# Substitutions at the interface between a minibinder and a Chitinophagaceae methyltransferase

The target was a methyltransferase from Chitinophagaceae.

Target sequence: MNTLITQDRLDALAALAKQAVQRVPDYSFVAEIGIYKGGSLKVLADALPDRKIVGFDTFEGLPKEHFTEGEVHQPGEFSDTSLEAVTEFVRHSDHVTLIKGLFPSTAEPYAECTFSFVHVDTDFYLSVKSCLEWFWPRLIPGGIMVFDDYDWPNCPGVKKALDEFGQPIHDTGAAYQAYIIKK

Starting binder sequence: DDDDEDDELYKKVLKALKGLSKKVRKRRRKRKGGKGVSPDQKVLVFDEGDPDVNNEYVRIESKYAKLRARRKERKRKKKKKKKKGKKKKKK

Computed backbone of the complex, before any changes:
């Protein structure tokens, strides 16, 4: 099992990714932050064979640097993965790049790039907030950011970060999954 | 013509990207003592060790993406023009 994400959320993710890239130039990038065992990354890679996809994960579990009071999950959870295992899982995807380390510093090489679709699966409030602050200015008009664990009791920071950000929040039709779109 | 120059630039940049991809894989294999990188691996992997190579790769990759998009749009427009021309001749 390479994901904890339910099939309805994976289906919505793929459908929104295809929709987002259809509306924007082919040269925009796709990103996923929070890869874990690579299941959703593989879904994106299969759905978007003509787009560059960059995946970011510590591969050491949830980062203590983004832990704040009120979190239910603890630093180090979801550390039962590895860069090596995910590399093997997606080894044949020539349009995928894996980056190990703490986001957003690991995203610095992409600072001048634009993005059409971003999947955020990072759990912690500060992690989600960092993704919003880093990707939203770089999102092309028509681009989409999808967030896992929206309004999920074990990840209260996701809803908090999105509500504070202030863009209209849409549901994907799958439980605990939300998206925002840049006009 | 300009289409031929664009196709030559596209091919040149694609070759550079493939070459840089091989260099990235070789450097990572050397750094990891051969472990964790097989000859048929196509996915690229970066960790904390190589920011300069990562920056260079992303710069070339971005250029390739733009050239690829222009090339696909040119081919789509040519296919659309040929389809339109065939419909006129049939009438």
């Amino acid at each position: 099992m390479n994901t904890l994400i339910t099939q309805d959320r994976l289906d919505a993710l793929a459908a929104l990714a295809k929709q987002a890239v259809q509306r924007v130039p082919d040269y925009s990038f796709v990103a996923e932050i929070g890869i874990y065992k690579g299941g959703s990354l593989k879904v994106l890679a299969d759905a978007l064979p003509d787009r560059k996809i960059v995946g970011f994960d510590t591969f050491e579990g949830l980062p203590k640097e983004h832990f704040t009071e009120g979190e239910v999950h603890q630093p180090g959870e979801f550390s039962d993965t590895s860069l090596e295992a995910v590399t093997e899982f997606v080894r044949h995807s020539d349009h995928v790049t894996l980056i190990k380390g703490l986001f957003p510093s690991t995203a610095e090489p992409y600072a001048e790039c634009t993005f059409s679709f971003v999947h955020v699966d990072t759990d912690f409030y500060l992690s989600v907030k960092s993704c919003l602050e880093w990707f939203w200015p770089r999102l092309i008009p028509g681009g989409i950011m999808v967030f896992d664990d929206y309004d999920w009791p074990n990840c209260p920071g996701v809803k908090k970060a999105l509500d504070e950000f202030g863009q209209p929040i849409h549901d994907t039709g799958a439980a605990y999954q939300a998206y925002i779109i840049k006009k | 013509d300009d289409d031929d120059e664009d196709d030559e630039l596209y091919k040149k940049v694609l070759k550079a990207l493939k070459g840089l991809s091989k260099k990235v894989r070789k450097r990572r294999r050397k750094r990891k003592g051969g472990k964790g990188v097989s000859p048929d691996q196509k996915v690229l992997v970066f960790d904390e060790g190589d920011p300069d190579v990562n920056n260079e790769y992303v710069r070339i990759e971005s250029k390739y993406a733009k050239l690829r998009a222009r090339r696909k749009e040119r081919k789509r427009k040519k296919k659309k023009k040929k389809k339109k021309g065939k419909k006129k001749k049939k009438k």

All structures and effects on binding described here were predicted computationally, and none was measured.

## The binder's second helix and interface loop

The modelled complex suggested that serine in place of Ala69, in the binder's second helix, did not change binding. Alanine had rested against the target's Asp26, whereas serine hydrogen-bonded to that residue and packed against neighbouring Tyr27. The binder's Arg68 and Lys72, however, lost their salt bridges to the target's Asp50. These gains and losses may have cancelled, and the starting design remained the baseline.

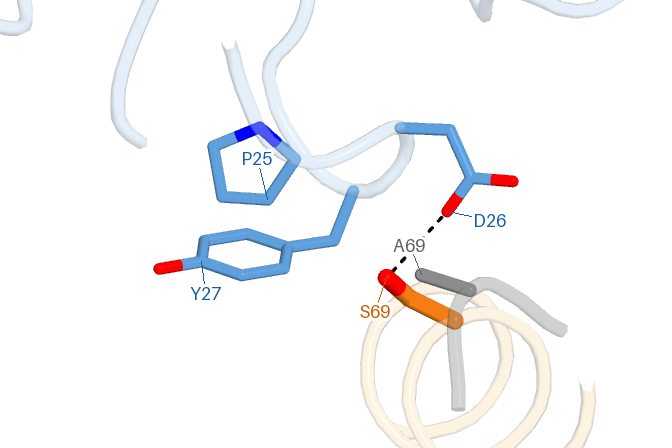
Serine (orange) in place of the binder's Ala69 (gray), with the target's Pro25, Asp26 and Tyr27 in blue. Only one of the repeated predictions is pictured each time, with dashes for its possible hydrogen bonds; the text follows the consensus of the predictions, so the two can differ.

The next variant combined tyrosine in place of Val24 with aspartate in place of Gln41, and its predicted effect was to weaken the interaction. Position 24, in the binder's first helix, had no persistent contact with the target in either form. In the loop, Gln41 had packed against the target's Thr87, while aspartate turned to form a salt bridge with the target's Arg91. The binder's Asp40 lost its own bridge to that arginine, suggesting that the new charge merely displaced an existing partner. The binder's Lys72 also parted from the target's Asp26, and new contacts from the binder's Glu48 to target residues 100–102 did not rescue the variant. Neither substitution could be blamed individually, and both were discarded.

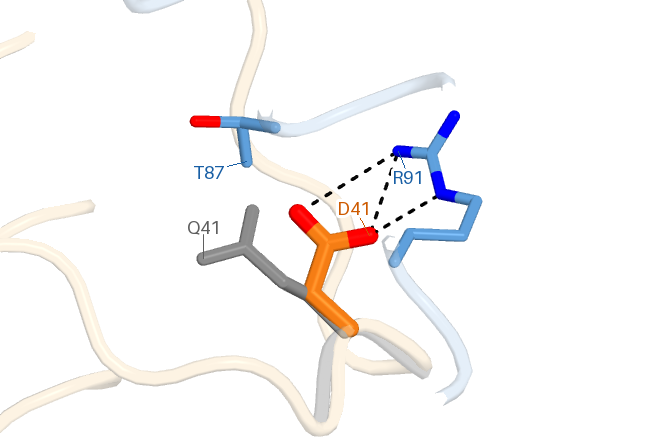
Aspartate in place of the binder's Gln41, with the target's Thr87 and Arg91.

Predicted binding with arginine in place of Lys72 was on par with that of the baseline. Both side chains are long and positively charged, and both reached from the second helix to form salt bridges with the target's Asp26 and Asp50. Arginine added some packing against Asp50, while the binder's Ala69 lost touch with Asp26. This acidic patch seemed to accept either basic residue, and the baseline was unchanged.

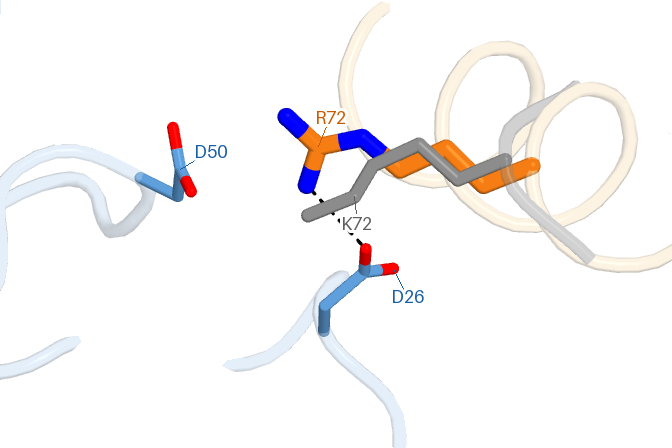
Arginine in place of the binder's Lys72, with the target's Asp26 and Asp50.

## The paired strand and the loop leading into it

Glutamate in place of Asp4, together with valine in place of Leu44, could be called neutral for predicted binding. Position 4, in the first helix, made no lasting contact with the target before or after. Position 44 lay in the binder's strand, which paired with a strand of the target. Like leucine, valine formed backbone hydrogen bonds with the target's Val96 and Leu98 and packed against Thr97. Elsewhere, the binder's Arg28 gained a salt bridge to the target's Glu84, and its Phe46 reached the target's Ile99. The pair was not retained.

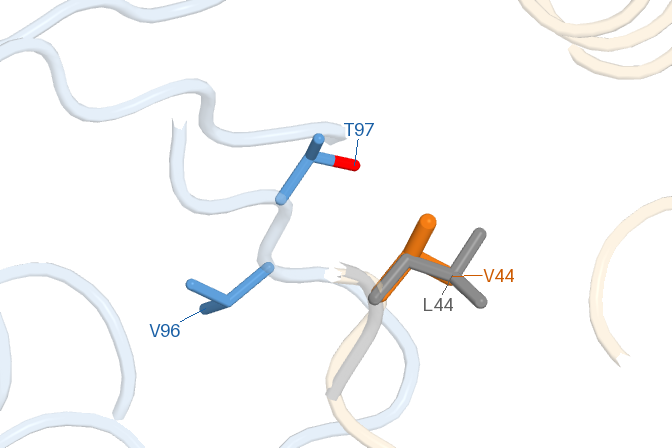
Valine in place of the binder's Leu44, with the target's Val96 and Thr97.

In the calculations, aspartate in place of Val43 appeared to compromise binding severely. At the end of the binder's loop, valine had nestled among the target's Thr87, Val90, Arg91, Val96 and Leu98, with its backbone hydrogen-bonded to that of Arg91. With aspartate, the binder could no longer be placed reliably on the target. Burying a carboxylate among largely nonpolar groups costs it its hydration, which probably outweighed any attraction to the nearby arginine. Valine was kept.

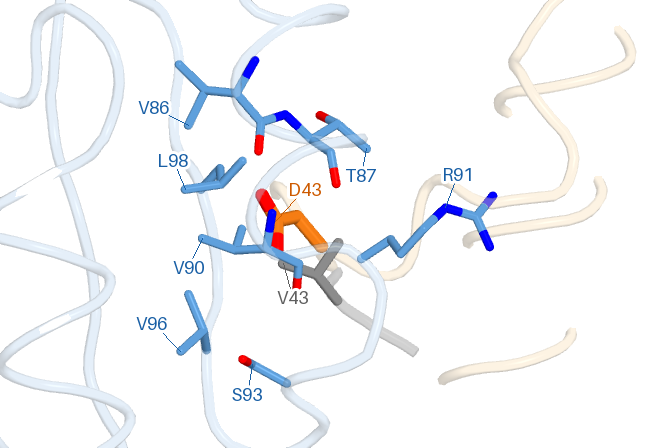
Aspartate in place of the binder's Val43, overlaid on the earlier design's pose, with target residues including Thr87, Val90, Arg91, Val96 and Leu98.

According to the model, serine in place of Asp40 likely diminished binding. This loop residue had formed a salt bridge with the target's Arg91, and serine offered only an uncharged hydrogen bond in exchange. The binder's Lys32 gained a bridge to the target's Glu84, while its Lys72 lost the one to the target's Asp50. The result suggested that Arg91 was better matched by a negative charge at position 40, and aspartate stayed.

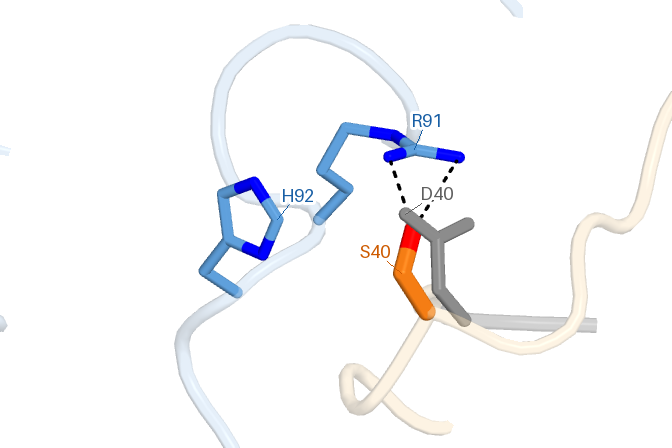
Serine in place of the binder's Asp40, with the target's Arg91 and His92.

The modelling suggested that tyrosine in place of Phe46 loosened binding greatly. Phenylalanine, in the binder's strand, had packed against the target's Thr97 and made backbone hydrogen bonds with Leu98 and Lys100. The tyrosine variant yielded no trustworthy arrangement of the complex, so its contacts could not be assessed. Since the residues differ only by a hydroxyl group, the site may have lacked either room or a polar partner for it. The substitution was rejected.

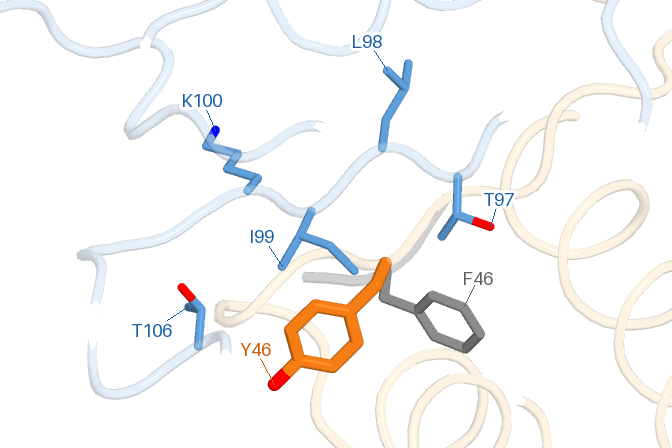
Tyrosine in place of the binder's Phe46, with the target's Thr97, Leu98, Ile99, Lys100 and Thr106.

When isoleucine in place of Phe46 was paired with arginine in place of Lys72, the predicted effect was a stronger interaction. Isoleucine preserved the backbone pairing and the contact with the target's Thr97, and it also packed against Ile99. Arg72 kept the salt bridges to the target's Asp26 and Asp50, although the binder's Asn54 and Arg68 lost packing against the target's Pro109 and Asp50, respectively. Because arginine alone had been neutral, isoleucine was the likelier source of the gain. Its compact, branched side chain favors strand geometry and may have fitted better than an aromatic ring. Both substitutions entered the new baseline.

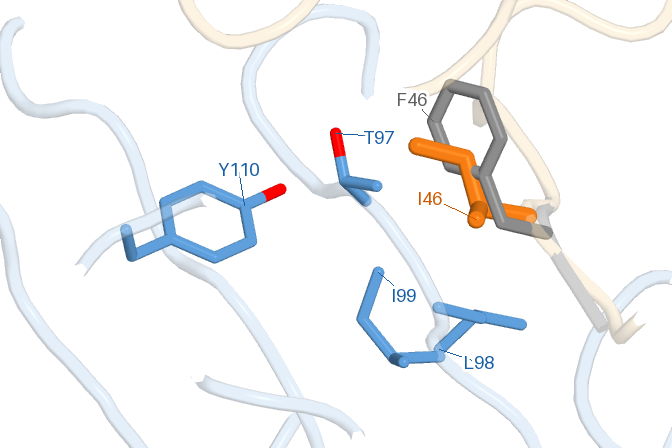
Isoleucine in place of the binder's Phe46, with the target's Thr97, Leu98, Ile99 and Tyr110.

With valine alone in place of Leu44, predicted binding was worse than that of this baseline. The backbone bonds to the target's Val96 and Leu98 and the packing on Thr97 all persisted. The binder even gained contacts, from Arg28 to the target's Glu84 and from Ser62 to the target's Phe29. The contacts therefore did not explain the decline. Valine had earlier been tolerated alongside Glu4 and Phe46, so its effect seemed to depend on the surrounding sequence. Leucine was retained.

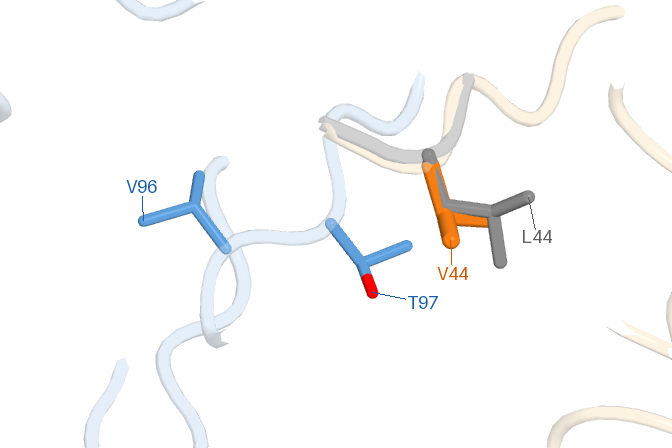
Valine in place of the binder's Leu44, with the target's Val96 and Thr97.

Histidine in place of Ser38 counted as a large loss for predicted binding. The small loop serine had hydrogen-bonded to the target's Arg91. Histidine instead bonded to the target's Glu88 and packed against both residues. The binder's Arg28 again reached the target's Glu84, but its Ile46 lost contact with the target's Ile99. Accommodating the ring in this way may have disturbed the strand, although that link was uncertain. The baseline kept serine.

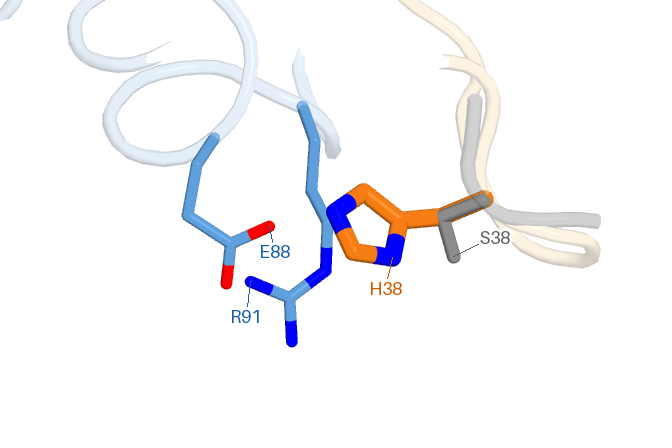
Histidine in place of the binder's Ser38, with the target's Glu88 and Arg91.

## The helix face opposite the target's Tyr27 and Phe29

In the calculations, leucine in place of Lys66 appeared to impair binding. Both residues packed from the second helix against the target's Tyr27, and the distant hydrogen bond from the binder's Ser38 to the target's Arg91 disappeared. Lysine can lay its hydrocarbon stem along an aromatic ring while its charged tip stays in water, which may have suited this site better than a branched, wholly nonpolar group. The contacts did not settle the question, and leucine was not adopted.

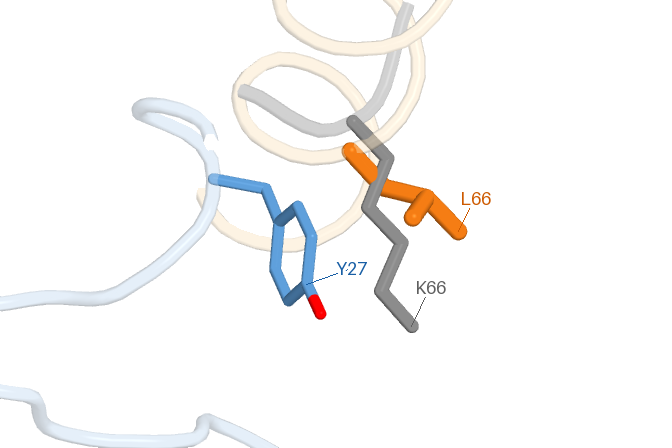
Leucine in place of the binder's Lys66, with the target's Tyr27.

According to the model, asparagine in place of Ser62 likely enhanced binding. Serine, in the same helix, had only grazed the target's Phe29 and Cys113. Asparagine packed against both and hydrogen-bonded to the backbone of the target's Glu112. The longer side chain apparently closed a gap while finding a partner for its polar amide. Although the binder's Val45 lost contact with the target's Thr87, this variant became the baseline.

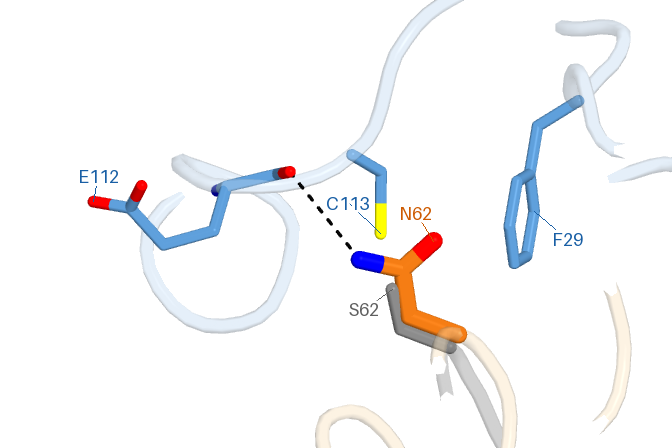
Asparagine in place of the binder's Ser62, with the target's Phe29, Glu112 and Cys113.

## Binder positions 44, 66 and 38

The modelled complex suggested that valine in place of Leu44, combined with leucine in place of Lys66, loosened binding greatly. Each residue retained its predecessor's contacts, with the target's strand and Tyr27, respectively. The binder's Arg28 and Val45 gained contacts with the target's Glu84 and Thr87, but its Asn62 lost the hydrogen bond to the target's Glu112. Each substitution had been unfavorable on the previous baseline, so their costs may have accumulated. Neither was kept.

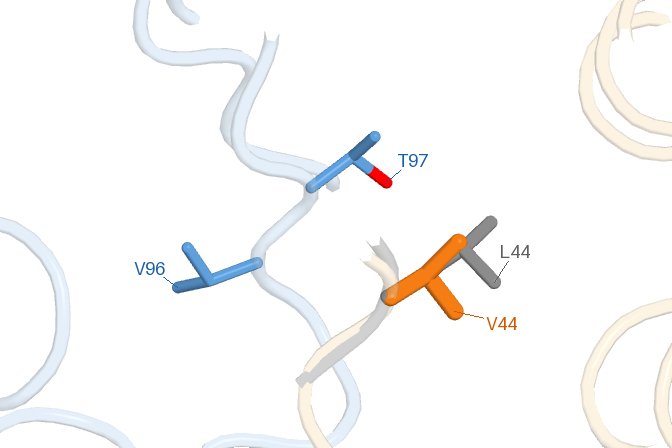
Valine in place of the binder's Leu44, with the target's Val96 and Thr97.

Taken alone on this baseline, valine in place of Leu44 was predicted to weaken the interaction. Its strand contacts were again unchanged, and the same gains at the binder's Arg28 and Val45 appeared, giving no clear cause for the decline. Here the hydrogen bond from the binder's Asn62 survived. The milder outcome implied that Leu66 had contributed to the preceding loss. Leu44 remained.

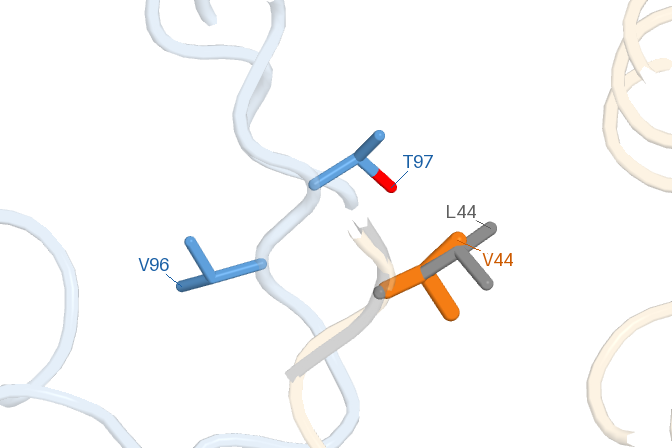
Valine in place of the binder's Leu44, with the target's Val96 and Thr97.

Predicted binding with histidine in place of Ser38 was now on par with that of the baseline. Histidine gave up serine's hydrogen bond and scarcely brushed the target's Arg91, but it neither engaged the target's Glu88 nor cost the binder's Ile46 its packing. The serine bond thus seemed dispensable here, and the earlier penalty may have reflected how the ring was accommodated. With no gain, serine was kept.

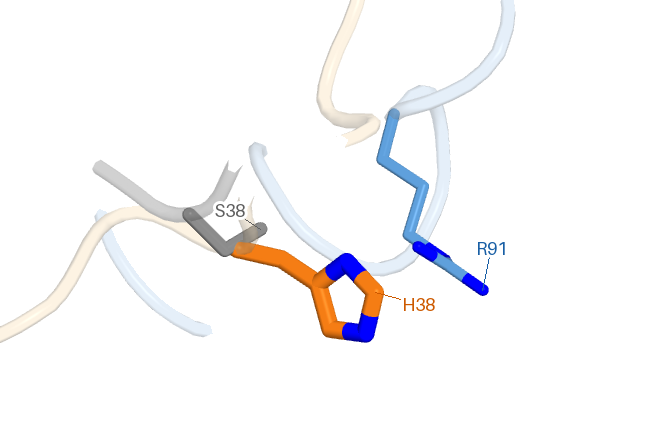
Histidine in place of the binder's Ser38, with the target's Arg91.

Histidine in place of Ser38, together with valine in place of Leu44, counted as a loss for predicted binding. Histidine again made only glancing contact with the target's Arg91, and valine maintained the strand pairing. The gains at the binder's Arg28 and Val45 recurred, while its Val43 lost contact with the target's Thr87. Given the single substitutions on this baseline, valine was the probable cause, and the pair was discarded.

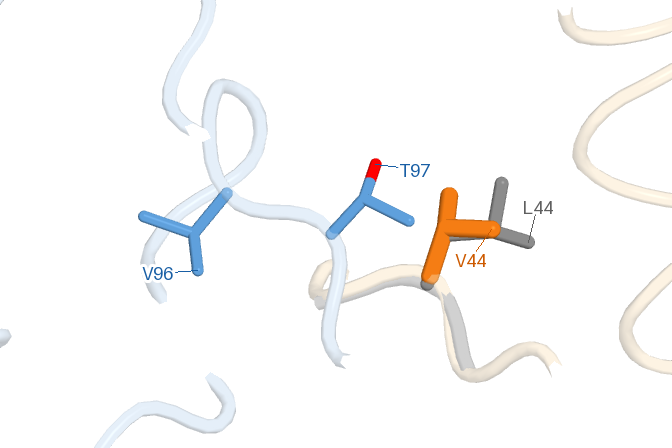
Valine in place of the binder's Leu44, with the target's Val96 and Thr97.

## The interface as a whole

The best design carried isoleucine in place of Phe46, asparagine in place of Ser62 and arginine in place of Lys72. It was predicted to bind far better than the starting design, and its interface was modelled with confidence.

Final binder sequence: DDDDEDDELYKKVLKALKGLSKKVRKRRRKRKGGKGVSPDQKVLVIDEGDPDVNNEYVRIENKYAKLRARRRERKRKKKKKKKKGKKKKKK

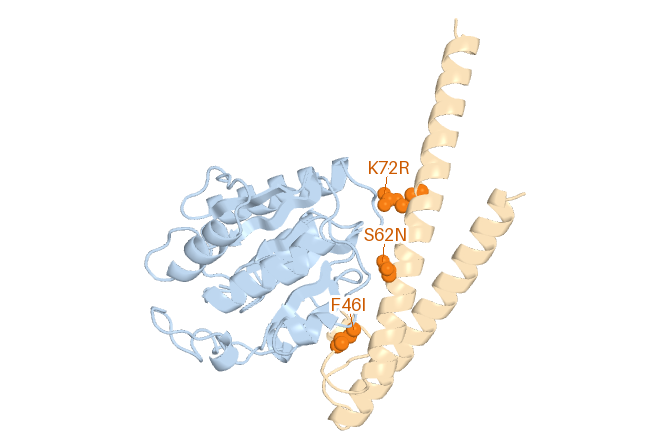
The final complex, with the target in pale blue, the binder in pale orange and the side chains that differ from the start as orange spheres.

The predictions favored a binder strand paired with target residues 96–100 and supported by well-fitted nonpolar side chains. On the binder, this meant valine at 43 in the largely hydrophobic pocket, leucine at 44 against the target's Thr97, and isoleucine at 46 against Thr97 and Ile99. In the preceding loop, they favored aspartate at 40 opposite the target's Arg91, with serine the safer choice at 38.

Along the binder's second helix, they favored asparagine at 62 to reach the target's Phe29, Glu112 and Cys113, and lysine at 66 against Tyr27. Either basic residue served at 72 near the target's Asp26 and Asp50, as did alanine or serine at 69. The substitutions to avoid were above all aspartate at 43 and tyrosine at 46, followed by serine at 40, leucine at 66 and, once Ile46 was present, valine at 44. Additional contacts alone did not guarantee better predicted binding.